Reading a nanobody's grip on a BppU N-terminal domain

The surface that this binder covers is mostly the face of several strands, with a loop at its middle and another at its edge. It is a mixed surface: greasy patches sit beside positive and negative charges, and one tyrosine stands out in the central loop. The target is a BppU N-terminal domain-containing protein from Pseudomonadota, and the binder is a nanobody, which reaches it mainly through its three variable loops, CDR1, CDR2 and CDR3. Every pose and every outcome here is computed by a structure prediction model, not measured, and real binding may differ.

Target sequence: MAVTVKSAENFSIDQGADFSRTLTVTTDGTTAYDISGLTLQAQMRKSYASTAATTFTCTIVSGTAGTYKLELTDVVTAALDGDTRYVYDVELILADSTIEKVHHGIITVNAEATKI

Starting nanobody: QVQLVESGGGLVQAGGSLRLSCAASGSISSFDAIGWYRQAPGKQRELVAVIFYSDLTDYADSVEGRSTISSDNAKNTVYLQLSSLKPEDTAVYYCNAVNRGHLTTGTVYEYWGQGTQVTVSS

Predicted complex (target, then binder):
């Protein structure tokens, strides 16, 4: 009874840099789902079993186009473990309070060679 | 509630191959991730390979290029093919399955098998 499709999106985050990625919620991989007025939640963690997590800021870009941003500040990305792979999920809370997972994937965090 | 049963371990000479199987008592497509960990004597358990419900895979650097994880949803089984085996691959190999639930309020369900011994002789 899901109304959206869960999409796989891999990306990289450069440690110590601001991160922003625009994503689209769809019903079938191509048809935008209207997310106007809805809530998105997203976290990344070292494994699905891990209790430690980093939370993204989610911002709707165009509700009718189904577009939103995942964002982390440079302070947050500086605290991530470099040269490490994380998993992430994005959840959409529907108007009837049903929760759908709309995106997931693997995040590679690139370490800065001269940081500290 | 979900049981995972590993098989396919054994004694093999260096350079050989093994296929490990993890049979689940329920649908494997309902898990967020299913993977293989291993633990050698005196060492911490380490990730070997994982397959996600979307068929994305990830591998530890130590086995990348000589291992393949795959799934057969009809048989509720996940496989780990190991080739070019080295004595340092000797360990107990454990199947692991995870369902994360909701990000902030959900219950994590994590299941482990009992393990299968792989011994690689030089």
């Amino acid at each position: 009874m899901a109304v959206t499709v869960k999409s796989a999106e891999n990306f990289s985050i450069d440690q110590g840099a601001d991160f922003s990625r625009t994503l689209t919620v769809t019903t079938d991989g191509t048809t935008a789902y209207d997310i106007s007025g809805l809530t998105l939640q997203a976290q990344m963690r070292k494994s699905y079993a891990s209790t430690a997590a980093t939370t993204f800021t989610c911002t709707i870009v165009s509700g009718t186009a189904g577009t939103y941003k995942l964002e982390l500040t440079d302070v947050v990305t500086a605290a991530l473990d470099g040269d490490t792979r994380y998993v992430y999920d994005v959840e959409l809370i529907l108007a009837d309070s049903t929760i759908e997972k709309v995106h997931h994937g693997i995040i590679t965090v690139n370490a800065e060679a001269t940081k500290i | 509630q979900v049981q995972l049963v590993e098989s396919g371990g054994g004694l093999v000479q260096a350079g050989g191959s093994l296929r490990l199987s993890c049979a689940a008592s329920g649908s494997i497509s309902s898990f967020d991730a299913i993977g293989w960990y291993r633990q050698a004597p005196g060492k911490q358990r380490e990730l070997v390979a994982v397959i996600f419900y979307s068929d994305l895979t990830d591998y530890a650097d130590s086995v990348e290029g000589r291992s393949t994880i795959s799934s057969d949803n009809a048989k509720n089984t996940v496989y780990l093919q190991l080739s070019s085996l080295k004595p340092e691959d000797t360990a107990v190999y454990y199947c692991n399955a995870v369902n994360r639930g909701h990000l902030t309020t959900g219950t994590v369900y994590e299941y482990w098998g009992q393990g299968t011994q792989v011994t690689v002789s030089s």

Residues are counted sequentially along each chain. On the target, Y48 and A49 lie in the central loop and K6 in the edge loop; the strands supply Q41, A42, R45, R85, V87, D89, E91, I99, K101, H104, G105 and I106. On the starting nanobody, D32 in CDR1 meets Y48 and K101. In CDR2, F52, Y53, S54, L56 and D58 run across Y48, V87, H104, I106 and R85. In CDR3, V98, R100, H102, L103 and V108 cover the rest. This nanobody is the first reference, and each mutant is compared with the reference of its moment.

Consider L to P at position 56 together with V to F at position 108. Does the pair raise, lower, or preserve predicted binding to the target? It lowers it, according to the model. In the reference, L56 in CDR2 rests against the target's G105 and I106; P56 holds no steady contact. F108 in CDR3 keeps V108's contact with A49 and adds Y48. The whole pose shifts, and the binder's D32 loses its packing on Y48. Proline is smaller and stiffer than leucine, which may explain the lost contact, but the pair doesn't show which substitution costs more. The reference stays.

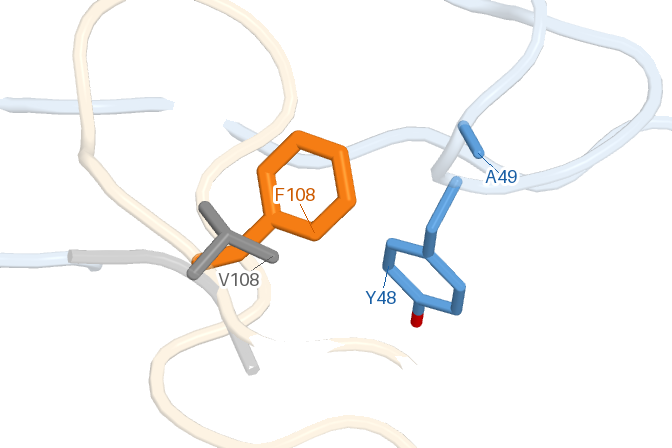
Close-up of V to F at position 108, the old binder laid onto the new pose, with the old side chain gray, the new one orange, and the target's Y48 and A49 blue. Throughout, dashed lines are the polar contacts of just the one model drawn; only those that persist from model to model count as bonds in the text.

Would the binder bind better or worse after D to E at position 32 and L to A at position 56? Far worse, by the model's estimate. D32 in CDR1 packs against the target's Y48 and forms a salt bridge with K101. Glutamate keeps the negative charge on a longer side chain, while alanine cuts back the greasy side chain that L56 lays on G105 and I106. The model can't place this mutant with confidence, so its new contacts are unknown. Alanine's smaller greasy surface is one possible reason. The reference is unchanged.

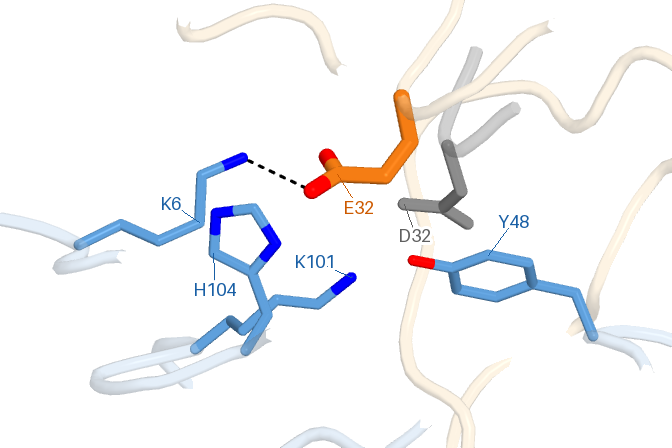
Close-up of D to E at position 32, with the target's K6, Y48, K101 and H104.

Does the mutant with D to K at position 32 and V to E at position 98 bind the target less well than the reference? Yes, far less well, the model predicts. The reference has D32 paired with the target's K101, and V98 in CDR3 packed on Y48 and A49. A lysine at 32 would bring a positive charge towards K101, where repulsion is likely, and glutamate puts a charge where a greasy valine sat. No reliable pose emerges, and the two effects can't be separated. Neither substitution is kept.

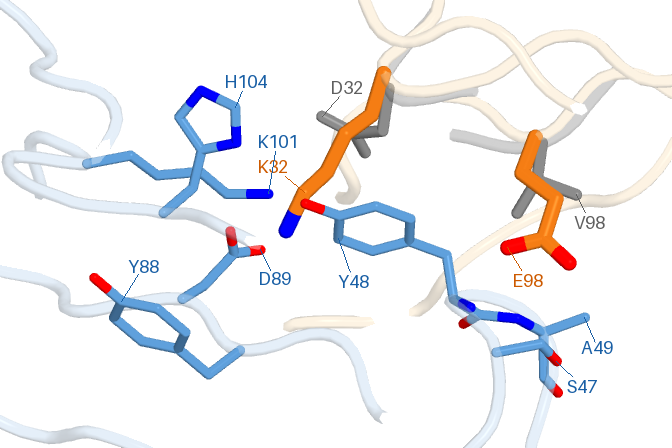
Close-up of D to K at position 32 and V to E at position 98, the mutant laid onto the earlier design's pose, with the target's S47, Y48, A49, Y88, D89, K101 and H104.

Consider F to W at position 52 and V to L at position 98. Do they raise, lower, or preserve predicted binding? They lower it, and by a large margin in the model. F52 in CDR2 packs on the target's Y48, V87 and I106, while V98 touches Y48 and A49. Both replacements stay greasy but are larger, so crowding is a plausible cause. Without a trustworthy pose, that remains a guess. The reference carries on as it was.

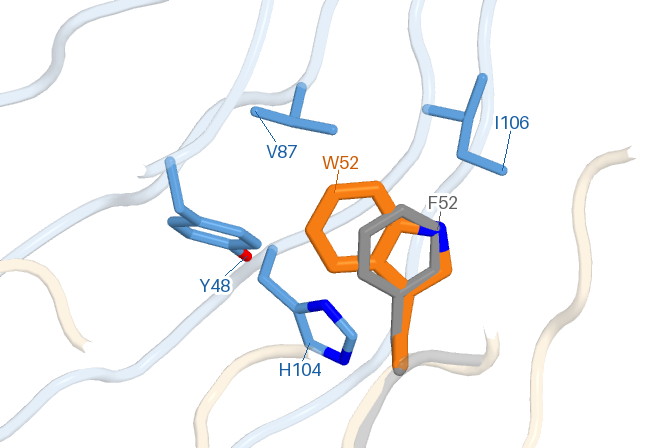
Close-up of F to W at position 52, the mutant laid onto the earlier design's pose, with the target's Y48, V87, H104 and I106.

Would the binder bind better or worse after F to I at position 52 and R to Y at position 100? Worse, the model suggests. R100 in CDR3 is a curious residue: it sits close to the target's R45, a like charge, yet it packs on R45 and Y48, and its side chain hydrogen-bonds to the backbone of Y48 and S50. Tyrosine removes the positive charge but has less hydrogen-bonding capacity, which may be the larger effect. Isoleucine also gives up the ring at 52, so the blame is shared. The pose is uncertain, and the reference stands.

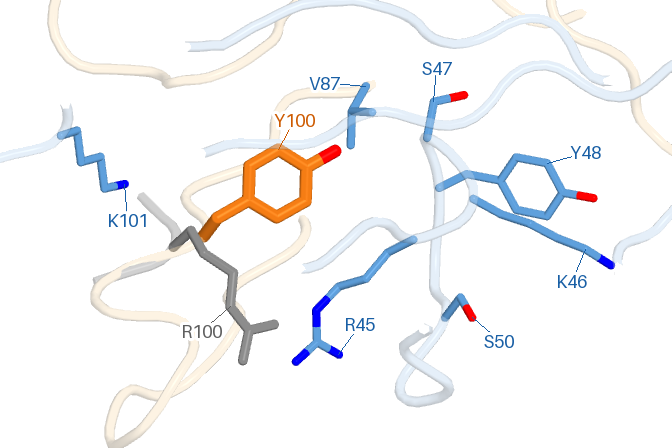
Close-up of R to Y at position 100, with the target's R45, K46, S47, Y48, S50, V87 and K101.

Does the mutant with D to E at position 32 and Y to F at position 53 bind the target less well than the reference? Yes, much less well, in the model's view. Y53 in CDR2 packs on the target's K6 and H104 and hydrogen-bonds to H104. Phenylalanine keeps the ring but has no hydroxyl, so its side chain can't form such a bond. Glutamate at 32 again comes with a second substitution, so its own effect stays hidden, and the model offers no dependable pose. The reference remains.

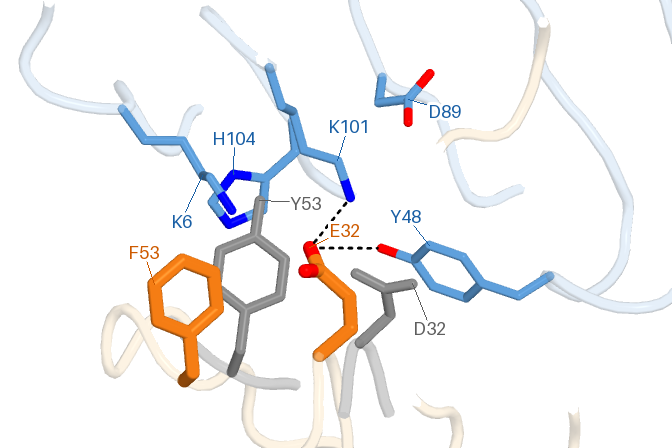
Close-up of D to E at position 32 and Y to F at position 53, with the target's K6, Y48, D89, K101 and H104.

Consider F to Q at position 52 and L to Y at position 103. Do they raise, lower, or preserve predicted binding? They lower it, the model indicates. L103 in CDR3 packs on the target's Q41, A42, D89 and E91, and its backbone hydrogen-bonds to E91. Tyrosine is much bulkier there, while glutamine puts a polar group where F52 had met Y48, V87 and I106. That loss of greasy character may contribute, though the new pose is too uncertain to check. Neither substitution goes forward.

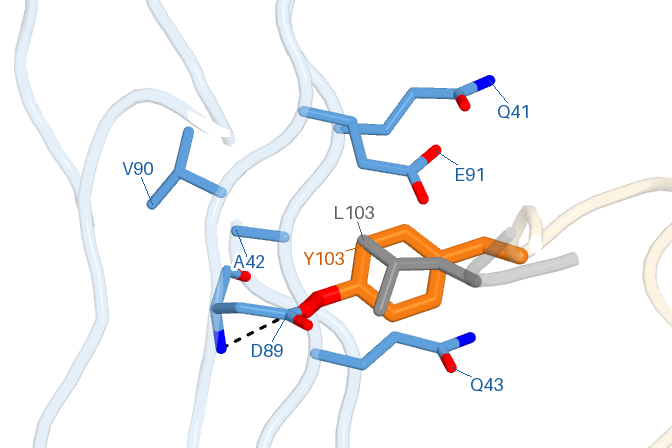
Close-up of L to Y at position 103, with the target's Q41, A42, Q43, D89, V90 and E91.

Would the binder bind better or worse after S to A at position 54 and D to R at position 58? Worse, apparently, on the model's reckoning. S54 in CDR2 hydrogen-bonds to the target's H104, and alanine lacks the hydroxyl. D58 packs on R85 and I106 and forms a salt bridge with R85. Arginine reverses the charge, so attraction would probably turn to repulsion. The pair leaves their shares unresolved, and no firm pose is available. The reference is still the starting nanobody.

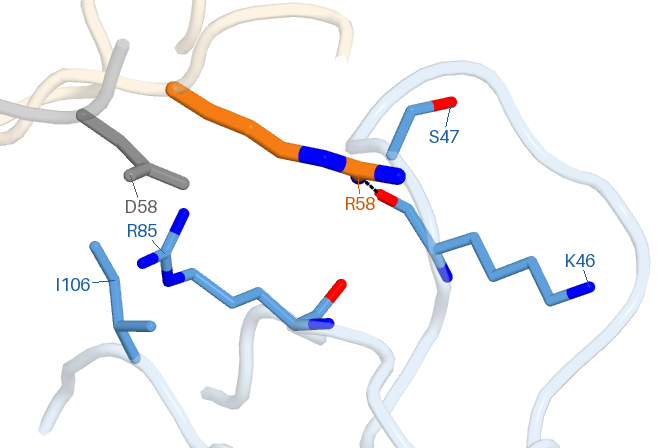
Close-up of D to R at position 58, with the target's K46, S47, R85 and I106.

Does the mutant with D to S at position 32 and L to I at position 103 bind the target less well than the reference? No, it is predicted to bind far better. S32 keeps the packing on the target's Y48 but gives up the salt bridge with K101. I103 still packs on D89 and E91, trades Q41 and A42 for Q43 and Y48, and has backbone hydrogen bonds to both R45 and E91. The binder's Y53 also gains a hydrogen bond to D89. The added hydrogen bonds may help, but the contacts don't fully explain so large a gain, nor say which substitution drives it. Both are carried forward in a new reference.

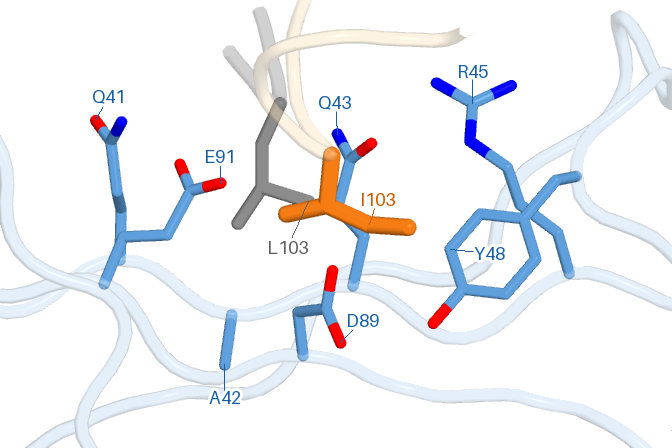
Close-up of L to I at position 103, with the target's Q41, A42, Q43, R45, Y48, D89 and E91.

Consider R to G at position 100 and E to D at position 110. Do they raise, lower, or preserve predicted binding? They lower it severely, the model predicts. R100 still packs on the target's R45 and hydrogen-bonds to the backbone of Y48 and S50. Glycine has no side chain to do either, a likely source of the loss. E110, also in CDR3, only grazes A49, and aspartate keeps its charge on a shorter side chain. The mutant's pose can't be trusted, and the reference holds.

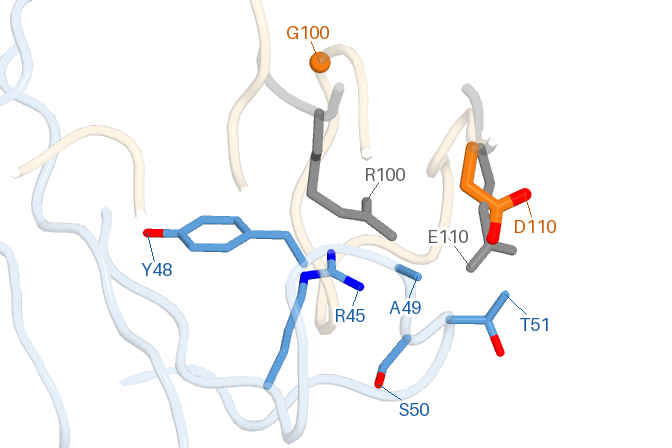
Close-up of R to G at position 100 and E to D at position 110, the mutant laid onto the earlier design's pose, with the target's R45, Y48, A49, S50 and T51.

Would the binder bind better or worse after H to I at position 102 and T to D at position 104? Far worse, as the model sees it. H102 in CDR3 rests on the target's I99, and T104 hydrogen-bonds to Q41 while packing on Q41 and Q43. Isoleucine would seem a reasonable partner for I99, so the added negative charge at 104 may be the harder change to absorb. The prediction gives no clear pose to test that. The reference is retained.

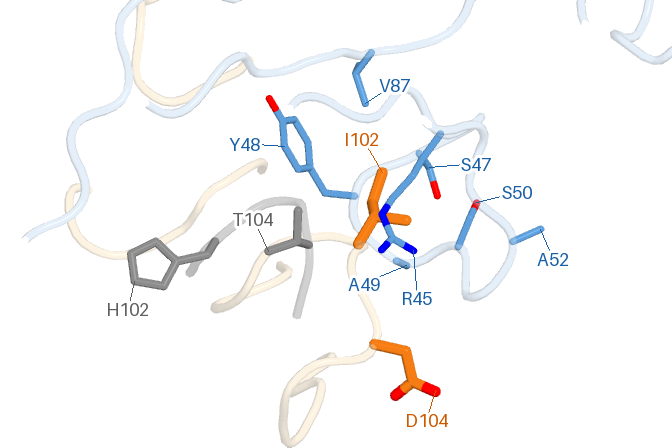
Close-up of H to I at position 102 and T to D at position 104, the mutant laid onto the earlier design's pose, with the target's R45, S47, Y48, A49, S50, A52 and V87.

Does the mutant with R to G at position 100 and T to P at position 104 bind the target less well than the reference? Yes, far less well, by prediction. Glycine again removes the arginine side chain that reaches the target's R45, Y48 and S50. Proline has no hydroxyl, so it can't replace T104's side-chain hydrogen bond to Q41. Lost hydrogen bonding at both places is a fair inference, but the pose is unclear and the shares are unknown. The reference doesn't move.

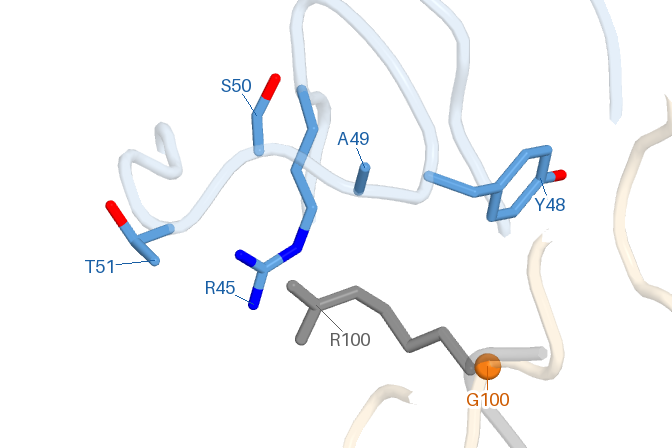
Close-up of R to G at position 100, the mutant laid onto the earlier design's pose, with the target's R45, Y48, A49, S50 and T51.

Consider F to Y at position 52 and T to S at position 104. Do they raise, lower, or preserve predicted binding? They raise it, the model says. Y52 keeps the aromatic ring and the same three target neighbors, Y48, V87 and I106. S104 loses the hydrogen bond to Q41 and makes only glancing contact with Q41, E91 and I99, and the binder's S54 no longer packs on H104. On contacts alone the mutant looks slightly poorer, so the gain is unexplained. Both substitutions join the reference.

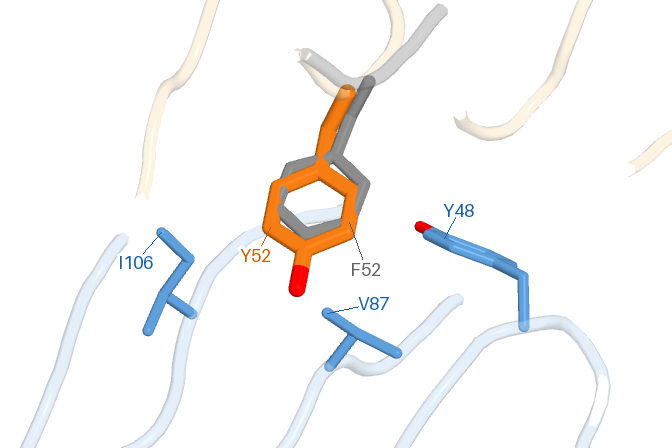
Close-up of F to Y at position 52, with the target's Y48, V87 and I106.

Would the binder bind better or worse after R to L at position 100 and I to V at position 103? Far worse, the model estimates. Leucine can pack, but its side chain can't form the hydrogen bonds that R100 makes to the backbone of the target's Y48 and S50, a probable part of the cost. Valine is slightly smaller than I103, which packs on Q41, A42, Q43 and E91. With no confident pose, valine's part can't be judged. The reference keeps R100 and I103.

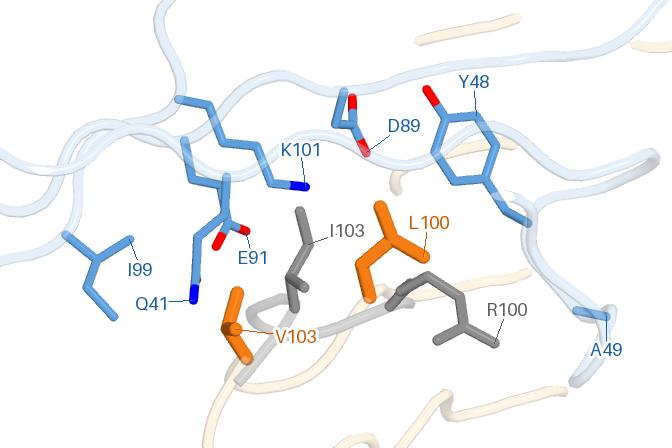
Close-up of R to L at position 100 and I to V at position 103, the mutant laid onto the earlier design's pose, with the target's Q41, Y48, A49, D89, E91, I99 and K101.

Does the mutant with L to K at position 56 and V to I at position 108 bind the target less well than the reference? Yes, by a wide margin in the model. L56 packs on the target's G105 and I106, and lysine brings a positive charge to that greasy contact, a poor match in principle. V108 makes only light contact with Y48 and A49, and isoleucine is a modest enlargement. The model finds no settled pose. Neither substitution is adopted.

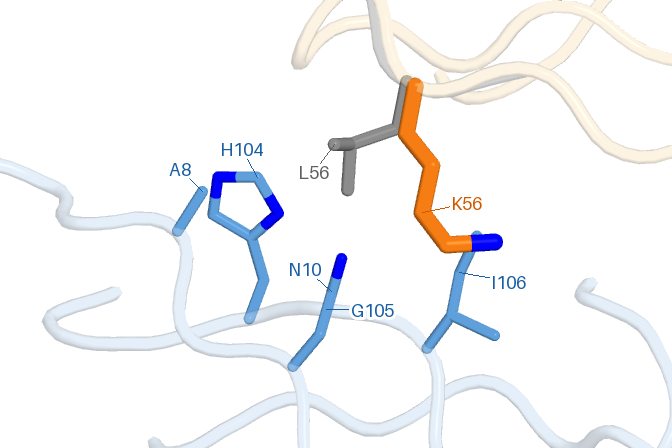
Close-up of L to K at position 56, the mutant laid onto the earlier design's pose, with the target's A8, N10, H104, G105 and I106.

Consider Y to D at position 53 and V to F at position 108. Do they raise, lower, or preserve predicted binding? They lower it greatly, the model predicts. Y53 now packs on the target's K6, Y48 and H104 and hydrogen-bonds to D89. Aspartate has no ring to cover those neighbors, which may account for some of the loss. Phenylalanine at 108 comes with a partner here too, so its own effect is still unknown. The pose is unreliable, and the reference stays put.

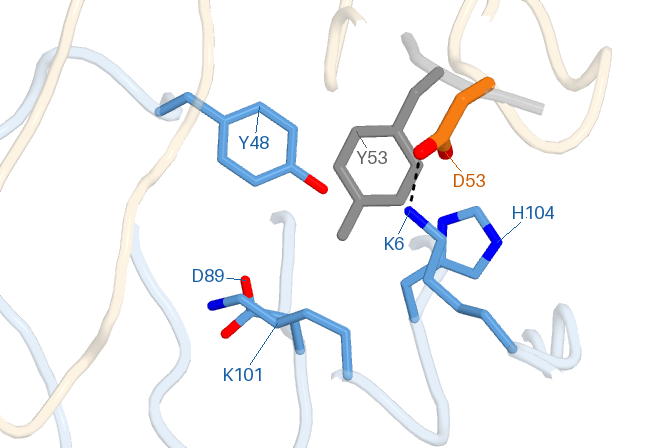
Close-up of Y to D at position 53, with the target's K6, Y48, D89, K101 and H104.

Would the binder bind better or worse after Y to W at position 53 and Y to N at position 59? Better, in the model's judgment. W53 packs on the target's K6, Y48 and H104 as before, adds K101, and exchanges the hydrogen bond to D89 for one to Y48. N59 in CDR2 keeps the hydrogen bond to R85, which comes from its backbone. Nearby, the binder's D55 gains a hydrogen bond to H104 as S54 loses one. Tryptophan's larger aromatic surface is a plausible reason, though the two substitutions were not separated. Both enter the reference.

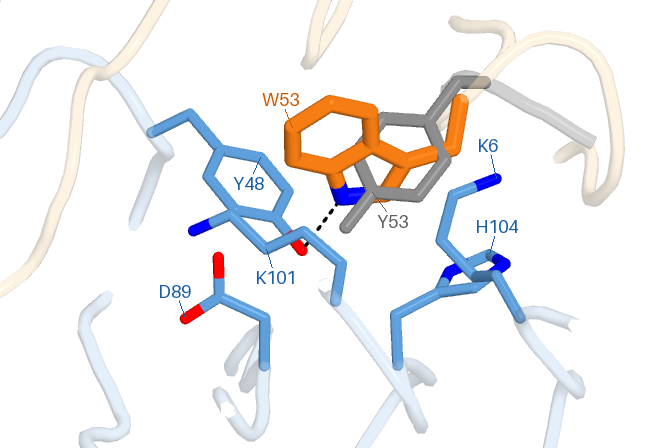
Close-up of Y to W at position 53, with the target's K6, Y48, D89, K101 and H104.

Does the mutant with Y to S at position 52 and D to N at position 55 bind the target less well than the reference? Yes, far less well, the model expects. Y52 packs on the target's Y48, V87 and I106, and serine is too small to cover all three, a likely weakness. D55 hydrogen-bonds to H104 and packs on it; asparagine is similar in size but has no charge. The uncertain pose leaves its effect open. The reference is kept.

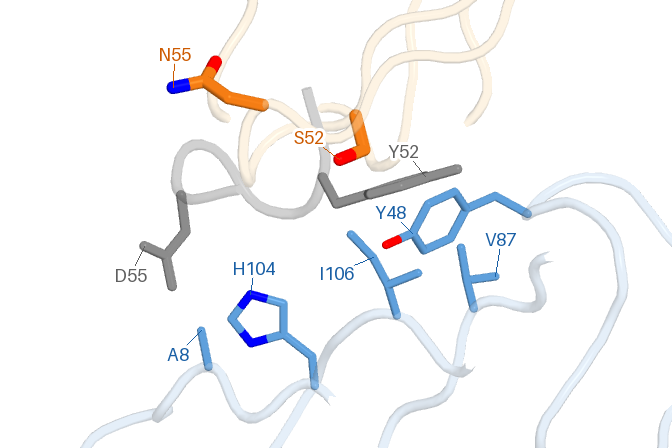
Close-up of Y to S at position 52 and D to N at position 55, with the target's A8, Y48, V87, H104 and I106.

The best design overall is therefore the last reference. It differs from the starting nanobody by S32, Y52, W53, N59, I103 and S104, and is predicted to bind far better, with a confident pose.

Best design: QVQLVESGGGLVQAGGSLRLSCAASGSISSFSAIGWYRQAPGKQRELVAVIYWSDLTDNADSVEGRSTISSDNAKNTVYLQLSSLKPEDTAVYYCNAVNRGHISTGTVYEYWGQGTQVTVSS

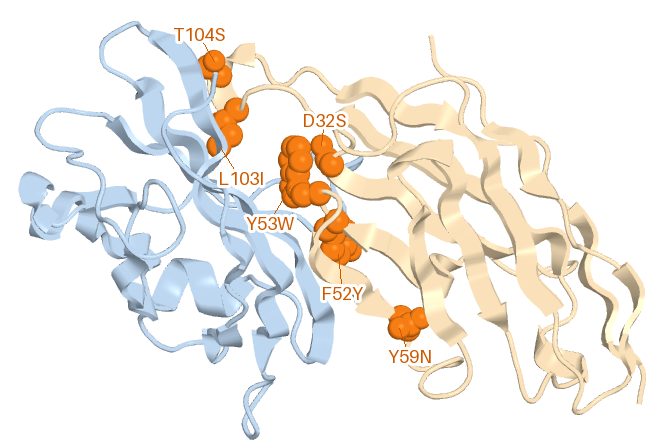
The whole final complex, target pale blue and binder pale orange, with the side chains that differ from the start as orange spheres.

What does this target want from a binder? The predictions favor an aromatic residue at 52, phenylalanine or better tyrosine, over the target's Y48, V87 and I106; isoleucine, glutamine, serine and the larger tryptophan all appeared in weaker mutants. At 53 they favor a broad ring that can also hydrogen-bond, with tryptophan ahead of tyrosine. Leucine suits 56, against G105 and I106, and a negative residue suits 58, facing R85. In CDR3, arginine at 100 looks hardest to replace: tyrosine, leucine and glycine, the last tried twice, all came with losses. Isoleucine at 103 and a small greasy valine at 98 agree with the outcomes seen here, as does a small polar serine at 32.

The things to avoid follow from the same surface: positive charge towards K101 or R85, charge in the greasy contacts at 56 and 98, and the loss of the ring at 52 or 53. These lessons keep one doubt throughout. Every mutant carried two substitutions, so each position's share is an inference, best tested by changing one residue at a time.